# Antibody Fv substitutions against a Methanomicrobiales nucleotidyltransferase domain-containing protein

The target was a nucleotidyltransferase domain-containing protein from Methanomicrobiales.

Target sequence: MTDSALSRIIDVVVRTLDPDTIILFGSRARGDAREDSDFDICVLKDGITKRRPLARKLYRALYGVGAPVELIVETPGVFVKNKDNPHLIYRDIARYGKVVYEKPHTG

Starting Fv, numbered sequentially along each chain: VH: QVQLVQSGAEVKKPGSSVKVSCKASGYDFTFDYMHWVRQAPGQGLEWIGVIFPASGKTAYNQKFKGRATITADKSTSTAYMELSSLRSEDTAVYYCARMNGNISSPPNILDVWGQGTLVTVSS VL: QIQLTQSPSSLSASVGDRVTITCSASSSVSYMYWYQQKPGKAPKAWIYKTSNLYSGVPSRFSGSGSGTDYTLTISSLQPEDFATYYCQQLGLFSGTFGGGTKVEIK

Structure prediction before any mutation:
Amino acid sequence: MTDSALSRIIDVVVRTLDPDTIILFGSRARGDAREDSDFDICVLKDGITKRRPLARKLYRALYGVGAPVELIVETPGVFVKNKDNPHLIYRDIARYGKVVYEKPHTG
Amino acid sequence: QVQLVQSGAEVKKPGSSVKVSCKASGYDFTFDYMHWVRQAPGQGLEWIGVIFPASGKTAYNQKFKGRATITADKSTSTAYMELSSLRSEDTAVYYCARMNGNISSPPNILDVWGQGTLVTVSS
Amino acid sequence: QIQLTQSPSSLSASVGDRVTITCSASSSVSYMYWYQQKPGKAPKAWIYKTSNLYSGVPSRFSGSGSGTDYTLTISSLQPEDFATYYCQQLGLFSGTFGGGTKVEIK
Repeated sequence: MTDSALSRIIDVVVRTLDPDTIILFGSRARGDAREDSDFDICVLKDGITKRRPLARKLYRALYGVGAPVELIVETPGVFVKNKDNPHLIYRDIARYGKVVYEKPHTG
Repeated sequence: QVQLVQSGAEVKKPGSSVKVSCKASGYDFTFDYMHWVRQAPGQGLEWIGVIFPASGKTAYNQKFKGRATITADKSTSTAYMELSSLRSEDTAVYYCARMNGNISSPPNILDVWGQGTLVTVSS
Repeated sequence: QIQLTQSPSSLSASVGDRVTITCSASSSVSYMYWYQQKPGKAPKAWIYKTSNLYSGVPSRFSGSGSGTDYTLTISSLQPEDFATYYCQQLGLFSGTFGGGTKVEIK
């Protein structure tokens, strides 16, 4: 497939939220995914005040993308603060996550 | 043992095309970014473009005006760069180079380079 | 699109000299990245995020700067530092290099 599910997911997330960074984590990032595995996606955006409404907006926008997606929506600051905490998903993301999108810096 | 091994030197005539291969080993080819950079004799480094094998997404330096085509074969961990409508000024060493996609790695730098492929364009 | 201007384009110096190379960006950037290249060889990652030395880089190298103006400094030049140094800006889907600075022994 020349237009991958990952490419479609990234495009939808970028258009919907204009995030700072998108990180793929979970089995697909570790290389042990099956074809039907979820895409575990962490979306980092500075300035988020309410995470649930944004996550619901993203899930609606991802309808029909053709793959199951699991979302985490968070700020870069909270991610960095918690990336070493063994009780939080952020440590797994920090160890095995793959950066699949980064917002261009404006000059 | 992270390694990028490129195809051998080529001599081409103006107007023809060249396709350079870059075989990756020792790392997760699918989720790292493969860039292509060239260097004409005695000149500086020039960025050509990039592919992210996981998505197939590419981007190119505008200078190449659709003459460059970058592809990847995940099953063989090999990237390719094809340059068409060759001219003498395309004579250069062509490098593939990796940007590590892992969030724990130093970002935004090309940390592993191929040995380079000399492409000579002469009439 | 960001343009990077390195200065000088070349320099000659003696072993033990302090050498400073500059890189100016056409607009403000957050960090600068540097490569060392010896003749006939591929470039090597040298400095990342302005001031962090890549693995195996000698401590006589340092990087600094902010905004549009960045420097690479060699505190006491050694014979093995004979090379061309490039500054760079690289995104996931973009890239540009400075023109390079060739360091030669007198």

All structures and binding effects described here were computed, not measured in a laboratory.

## Step 1: heavy-chain G101->N

Heavy-chain G101, in CDR-H3, formed a backbone-to-backbone hydrogen bond with V99 in a target strand. With G101->N, the Fv was predicted to bind less strongly than the reference, meaning the best design so far, here the starting Fv. The variant could not be placed confidently on the target. Asparagine may have been too large for a spot where the backbones approached so closely.

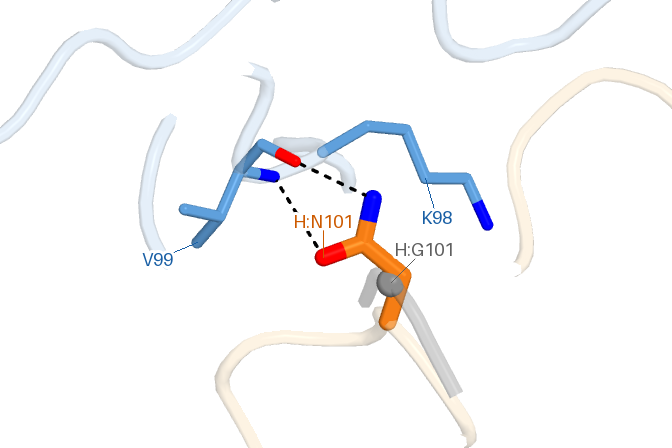
Heavy-chain G101->N, with the old residue in gray, the new side chain in orange and target K98 and V99 in blue. In every panel, a dashed line is a polar contact in that particular model; the description keeps to bonds found in a majority of the models.

## Step 2: heavy-chain F31->L

Heavy-chain F31, in CDR-H1, lay against target L24, R28 and K98. The predicted verdict on F31->L was an impaired binder. No reliable pose emerged. Leucine kept the hydrophobic character, but probably could not replace the broad ring face resting against the target's leucine and the aliphatic stems of its basic residues.

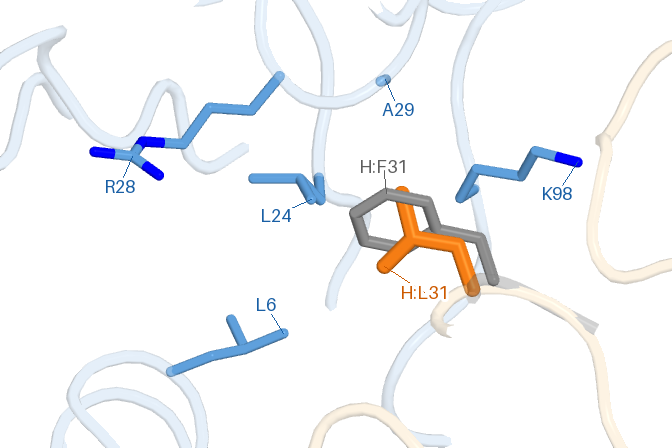
Heavy-chain F31->L with target L6, L24, R28, A29 and K98.

## Step 3: heavy-chain N108->Y

Heavy-chain N108, in CDR-H3, was hydrogen-bonded to target E102. According to the prediction, N108->Y made binding weaker. The variant's position on the target was uncertain. Tyrosine can also donate a hydrogen bond, but its hydroxyl sits much farther from the backbone and may have overshot the glutamate.

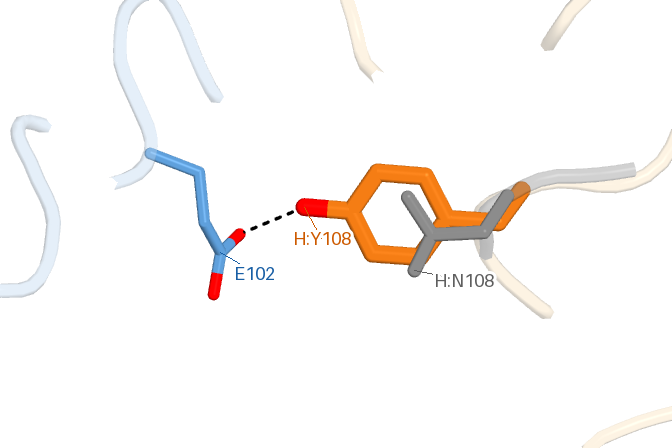
Heavy-chain N108->Y with target E102.

## Step 4: heavy-chain I103->V

Heavy-chain I103, in CDR-H3, nestled among target I23, F79, A94, G97 and V99, and its backbone hydrogen-bonded to that of target G97. Compared with the reference, the computed binding outcome for I103->V was a gain, and the substitution was carried forward.

Valine kept the backbone bond and all the packing except that with target V99. Both residues are hydrophobic and beta-branched, so being one carbon smaller may have let valine settle into this largely nonpolar site with less crowding.

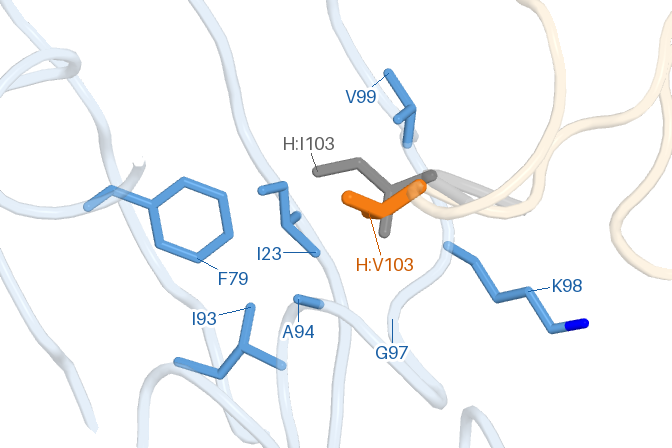
Heavy-chain I103->V with target residues including I23, F79, A94, G97 and V99.

## Step 5: heavy-chain G101->M

In the new reference, heavy-chain G101 still paired its backbone with that of target V99. Predicted affinity for G101->M showed a steep decline from the reference. No dependable model of the complex resulted. Despite its flexibility, the long methionine probably found too little room beside the target strand.

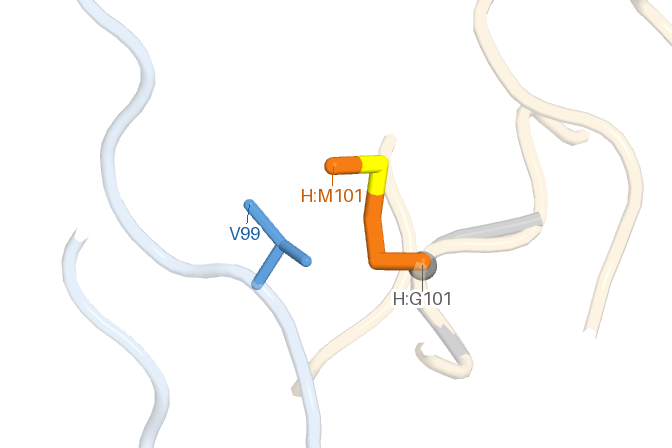
Heavy-chain G101->M with target V99.

## Step 6: heavy-chain F31->N

The ring of heavy-chain F31 now rested on target L24 and K98. In terms of modelled binding, F31->N was a setback from the reference.

Asparagine still touched target K98 and hydrogen-bonded to the backbone of target R28, but lost target L24. Elsewhere, heavy-chain D32 gained a salt bridge with target K98, and heavy-chain S104 a hydrogen bond to the backbone of target A94. These polar additions apparently did not repay the loss of the aromatic ring, which leucine had also lacked.

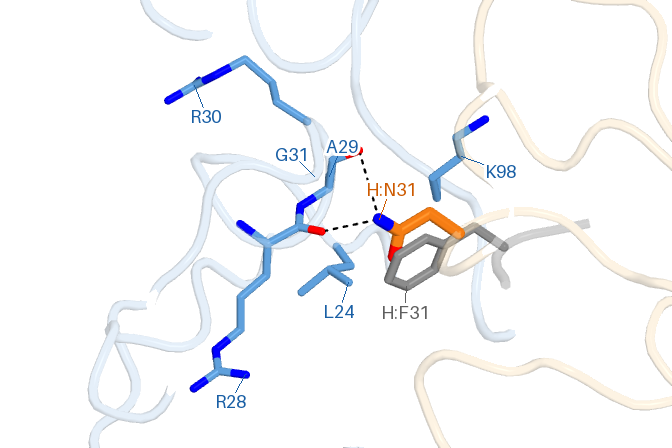
Heavy-chain F31->N with target L24, R28, A29, R30, G31 and K98.

## Step 7: heavy-chain N108->S

This substitution shortened heavy-chain N108, the hydrogen-bond partner of target E102. Carrying N108->S, the Fv was expected to bind less strongly than the reference. Serine made no lasting contact with the target and was probably too short to reach the carboxylate. Together with the tyrosine result, this suggested that the donor's length mattered.

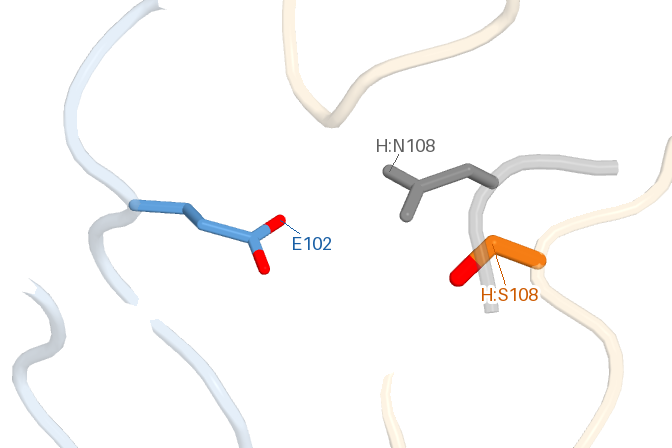
Heavy-chain N108->S with target E102.

## Step 8: heavy-chain S104->F

Heavy-chain S104, in CDR-H3, only grazed A94 and R95 in a target helix. For S104->F, the computed verdict was a severely impaired binder. The variant had no well-defined pose. Light contact need not mean spare room, and the phenyl ring may have collided with the helix or distorted the antibody loop.

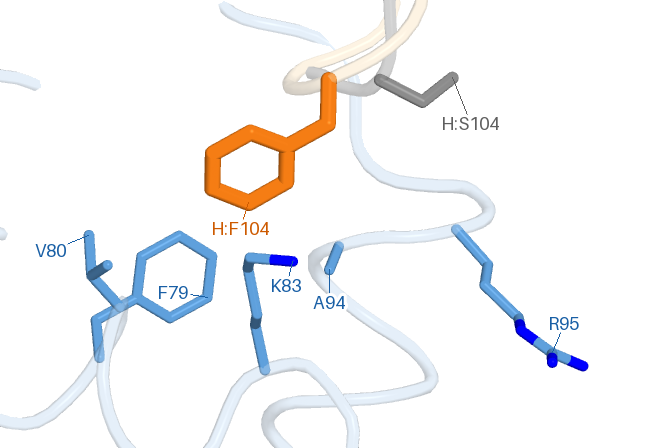
Heavy-chain S104->F with target F79, V80, K83, A94 and R95.

## Step 9: heavy-chain Y33->W

Heavy-chain Y33, in CDR-H1, made a hydrogen bond to the backbone of target V99. On this prediction, Y33->W left binding far weaker. The new contacts could not be assigned with confidence. Tryptophan is wider and lacks the hydroxyl, so it probably could neither reproduce the bond nor fit the same space.

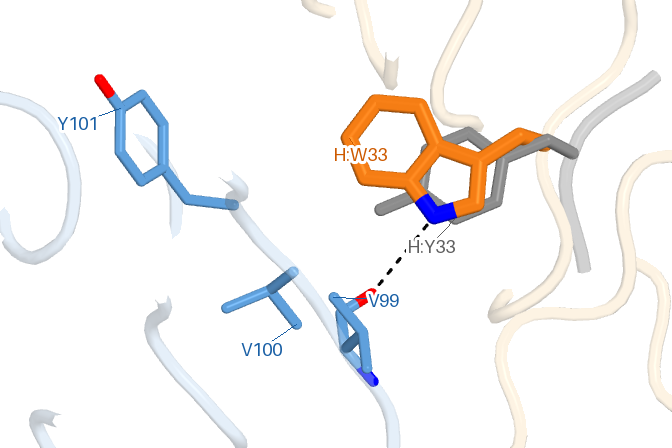
Heavy-chain Y33->W with target V99, V100 and Y101.

## Step 10: heavy-chain D28->Y

Heavy-chain D28, in CDR-H1, made only glancing contact with target A29 and K98. The predicted binding outcome for D28->Y was a wash, and the reference kept its aspartate.

Tyrosine lay across target A29, R30 and G31. Heavy-chain D32 also gained a salt bridge with target K98, and heavy-chain N102 a hydrogen bond to the backbone of target R95. The added contacts did not explain the unchanged result, although packing at an interface's edge may contribute little.

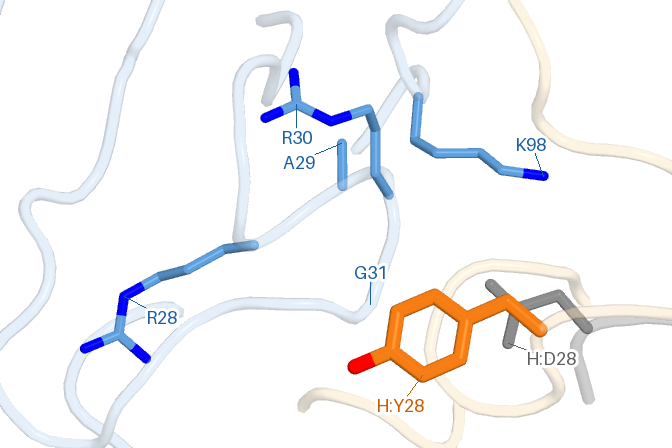
Heavy-chain D28->Y with target R28, A29, R30, G31 and K98.

## Step 11: heavy-chain V103->S

Heavy-chain V103 sat against target I23, F79, A94 and G97, with a backbone-to-backbone bond to the last. Computed affinity for V103->S fell far below that of the reference. No trustworthy pose was obtained. A small polar side chain probably left the hydrophobic site underfilled and its own hydroxyl without a good partner.

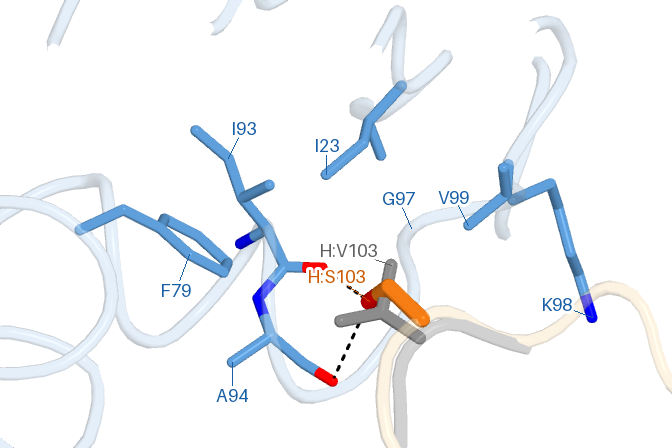
Heavy-chain V103->S with target residues including I23, F79, A94 and G97.

## Step 12: heavy-chain G101->S

Heavy-chain G101 met the target through its main-chain hydrogen bond with target V99. In terms of predicted binding, G101->S was an improvement over the reference, and it was carried forward alongside heavy-chain I103->V.

Serine preserved that bond, while heavy-chain N102 and S104 gained hydrogen bonds to the backbones of target R95 and A94, respectively. Serine is less flexible than glycine and may have steadied CDR-H3 while remaining small enough to fit, unlike asparagine or methionine.

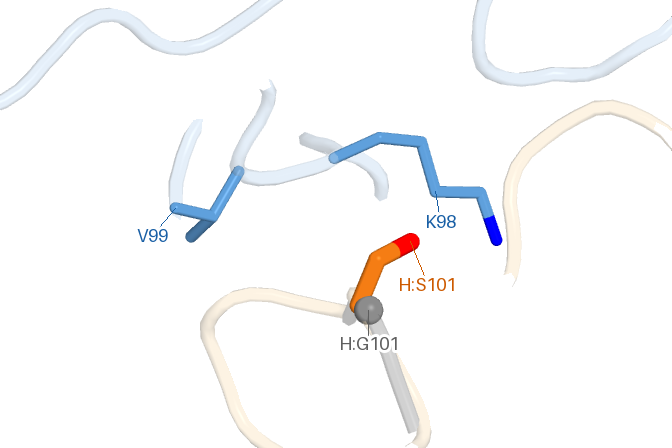
Heavy-chain G101->S with target K98 and V99.

## Step 13: heavy-chain V103->Y

In the updated reference, heavy-chain V103 retained its packing with target I23, F79, A94 and G97, and its backbone bond to that glycine. The prediction was that V103->Y would make binding weaker.

Tyrosine kept the bond and most of the packing, exchanging target G97 for target V99. Such similar contacts did not explain the decline, but the large ring may have strained a site better suited to a compact side chain.

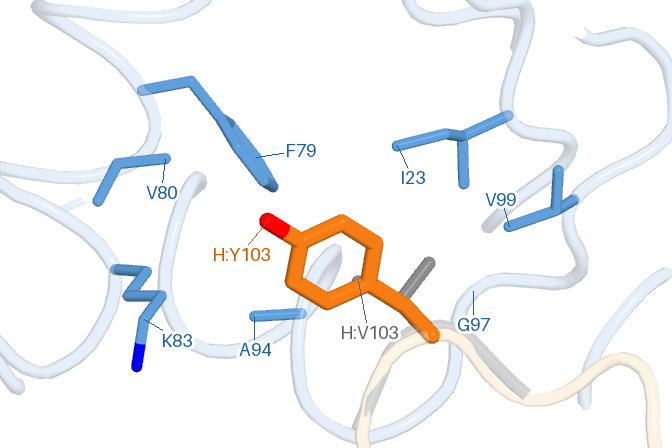
Heavy-chain V103->Y with target residues including I23, F79, A94, G97 and V99.

## Step 14: heavy-chain S55->T

Heavy-chain S55, in CDR-H2, touched target S7 and made a backbone hydrogen bond to target T2. The modelled verdict on S55->T was an improved binder, and this variant became the reference.

Threonine lost the bond to target T2 but leaned on both L6 and S7 of the target helix. Elsewhere, heavy-chain S101 gained packing with target K98, and light-chain L92 lost contact with target V99. The added methyl group probably supplied useful nonpolar contact with the helix while adding little bulk.

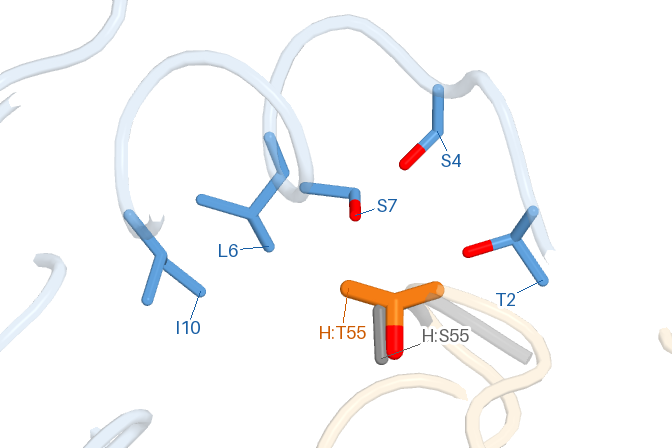
Heavy-chain S55->T with target T2, S4, L6, S7 and I10.

## Step 15: heavy-chain P106->L

Heavy-chain P106, in CDR-H3, had no persistent contact with the target. As computed, P106->L made binding weaker. Leucine found no stable contact either, and the hydrogen bond between heavy-chain N108 and target E102 disappeared. Proline's constrained backbone may have held the loop in a shape that positioned that asparagine.

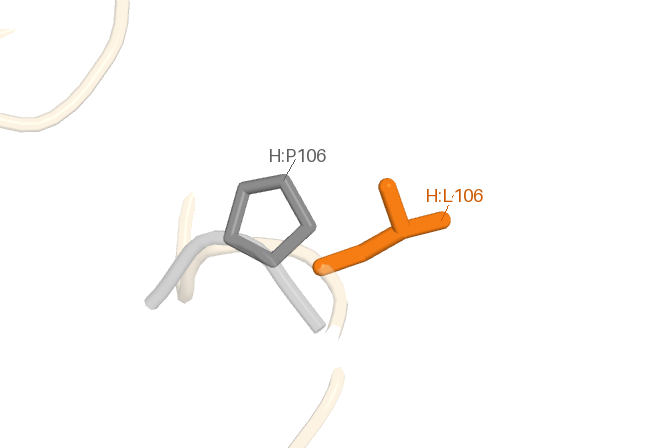
Heavy-chain P106->L, with the previous binder overlaid on the new pose and no target residue close enough to draw.

## Step 16: heavy-chain T55->R

Heavy-chain T55 rested against target L6 and S7. Set against the reference, the expected binding outcome for T55->R was a large loss.

Arginine instead touched target I10, formed a salt bridge with target D11 and hydrogen-bonded to the backbone of target V100. Heavy-chain S101 lost its packing with target K98. The new bonds presumably did not offset the lost close fit and the cost of ordering and desolvating a long, charged side chain.

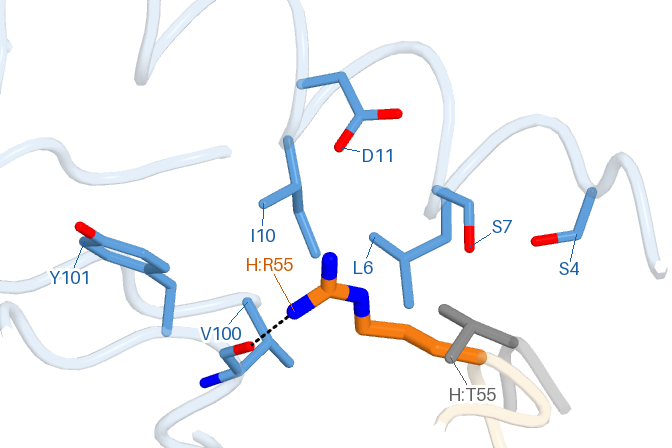
Heavy-chain T55->R with target residues including L6, S7, I10, D11 and V100.

## Step 17: heavy-chain V103->G

This substitution removed the side chain of heavy-chain V103, which contacted target I23, F79, A94 and G97. Predicted affinity for V103->G declined sharply from the reference. The bound arrangement remained unresolved. Glycine could in principle keep the backbone bond to target G97, but it probably emptied the hydrophobic site and loosened the loop.

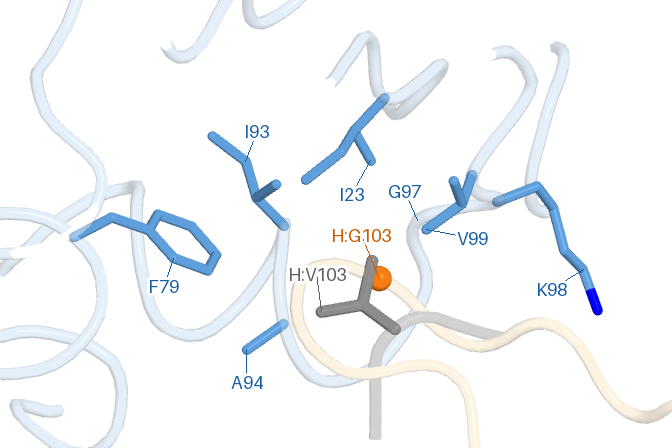
Heavy-chain V103->G with target residues including I23, F79, A94 and G97.

## Final design: heavy-chain S55->T, G101->S and I103->V

The best design was the reference established in step 14. It combined these substitutions with an unchanged light chain, had a confidently modelled interface and was predicted to bind far better than the starting Fv.

Final sequence: VH: QVQLVQSGAEVKKPGSSVKVSCKASGYDFTFDYMHWVRQAPGQGLEWIGVIFPATGKTAYNQKFKGRATITADKSTSTAYMELSSLRSEDTAVYYCARMNSNVSSPPNILDVWGQGTLVTVSS VL: QIQLTQSPSSLSASVGDRVTITCSASSSVSYMYWYQQKPGKAPKAWIYKTSNLYSGVPSRFSGSGSGTDYTLTISSLQPEDFATYYCQQLGLFSGTFGGGTKVEIK

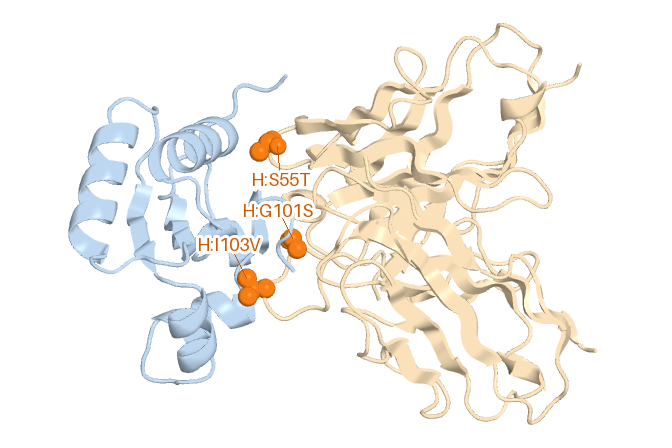
The whole final complex, with the target in pale blue, the binder in pale orange and the side chains that differ from the start as orange spheres.

## What the predictions favored

The predictions favored a heavy-chain CDR-H3 lying close along target A94 to V99, with heavy-chain S101, N102, V103 and S104 all hydrogen-bonded to the target backbone. Heavy-chain position 103 needed a compact hydrophobic side chain against target I23, F79 and A94: valine outranked isoleucine and tyrosine, and far outranked serine and glycine. Heavy-chain positions 101 and 104 did best with the small serine. Farther along that loop, proline was preferred at 106, probably for shape, and asparagine at 108 for its reach to target E102.

Elsewhere on the heavy chain, the favored residues were aromatic F31 against target L24 and K98, Y33 bonded to the backbone of target V99 and V100, and compact T55 against target L6 and S7. Heavy-chain F52 covered target V100, and light-chain L92 met target Y101 and E102, though neither was varied.

The changes to avoid, by these predictions, were added bulk at heavy-chain positions 33, 55, 101, 103, 104 and 108, and loss of the ring at heavy-chain 31, the hydrophobic group at heavy-chain 103 or the proline at heavy-chain 106. Extra hydrogen bonds and salt bridges did not guarantee better predicted binding, and every computed gain came from a small change in side-chain size at an existing contact.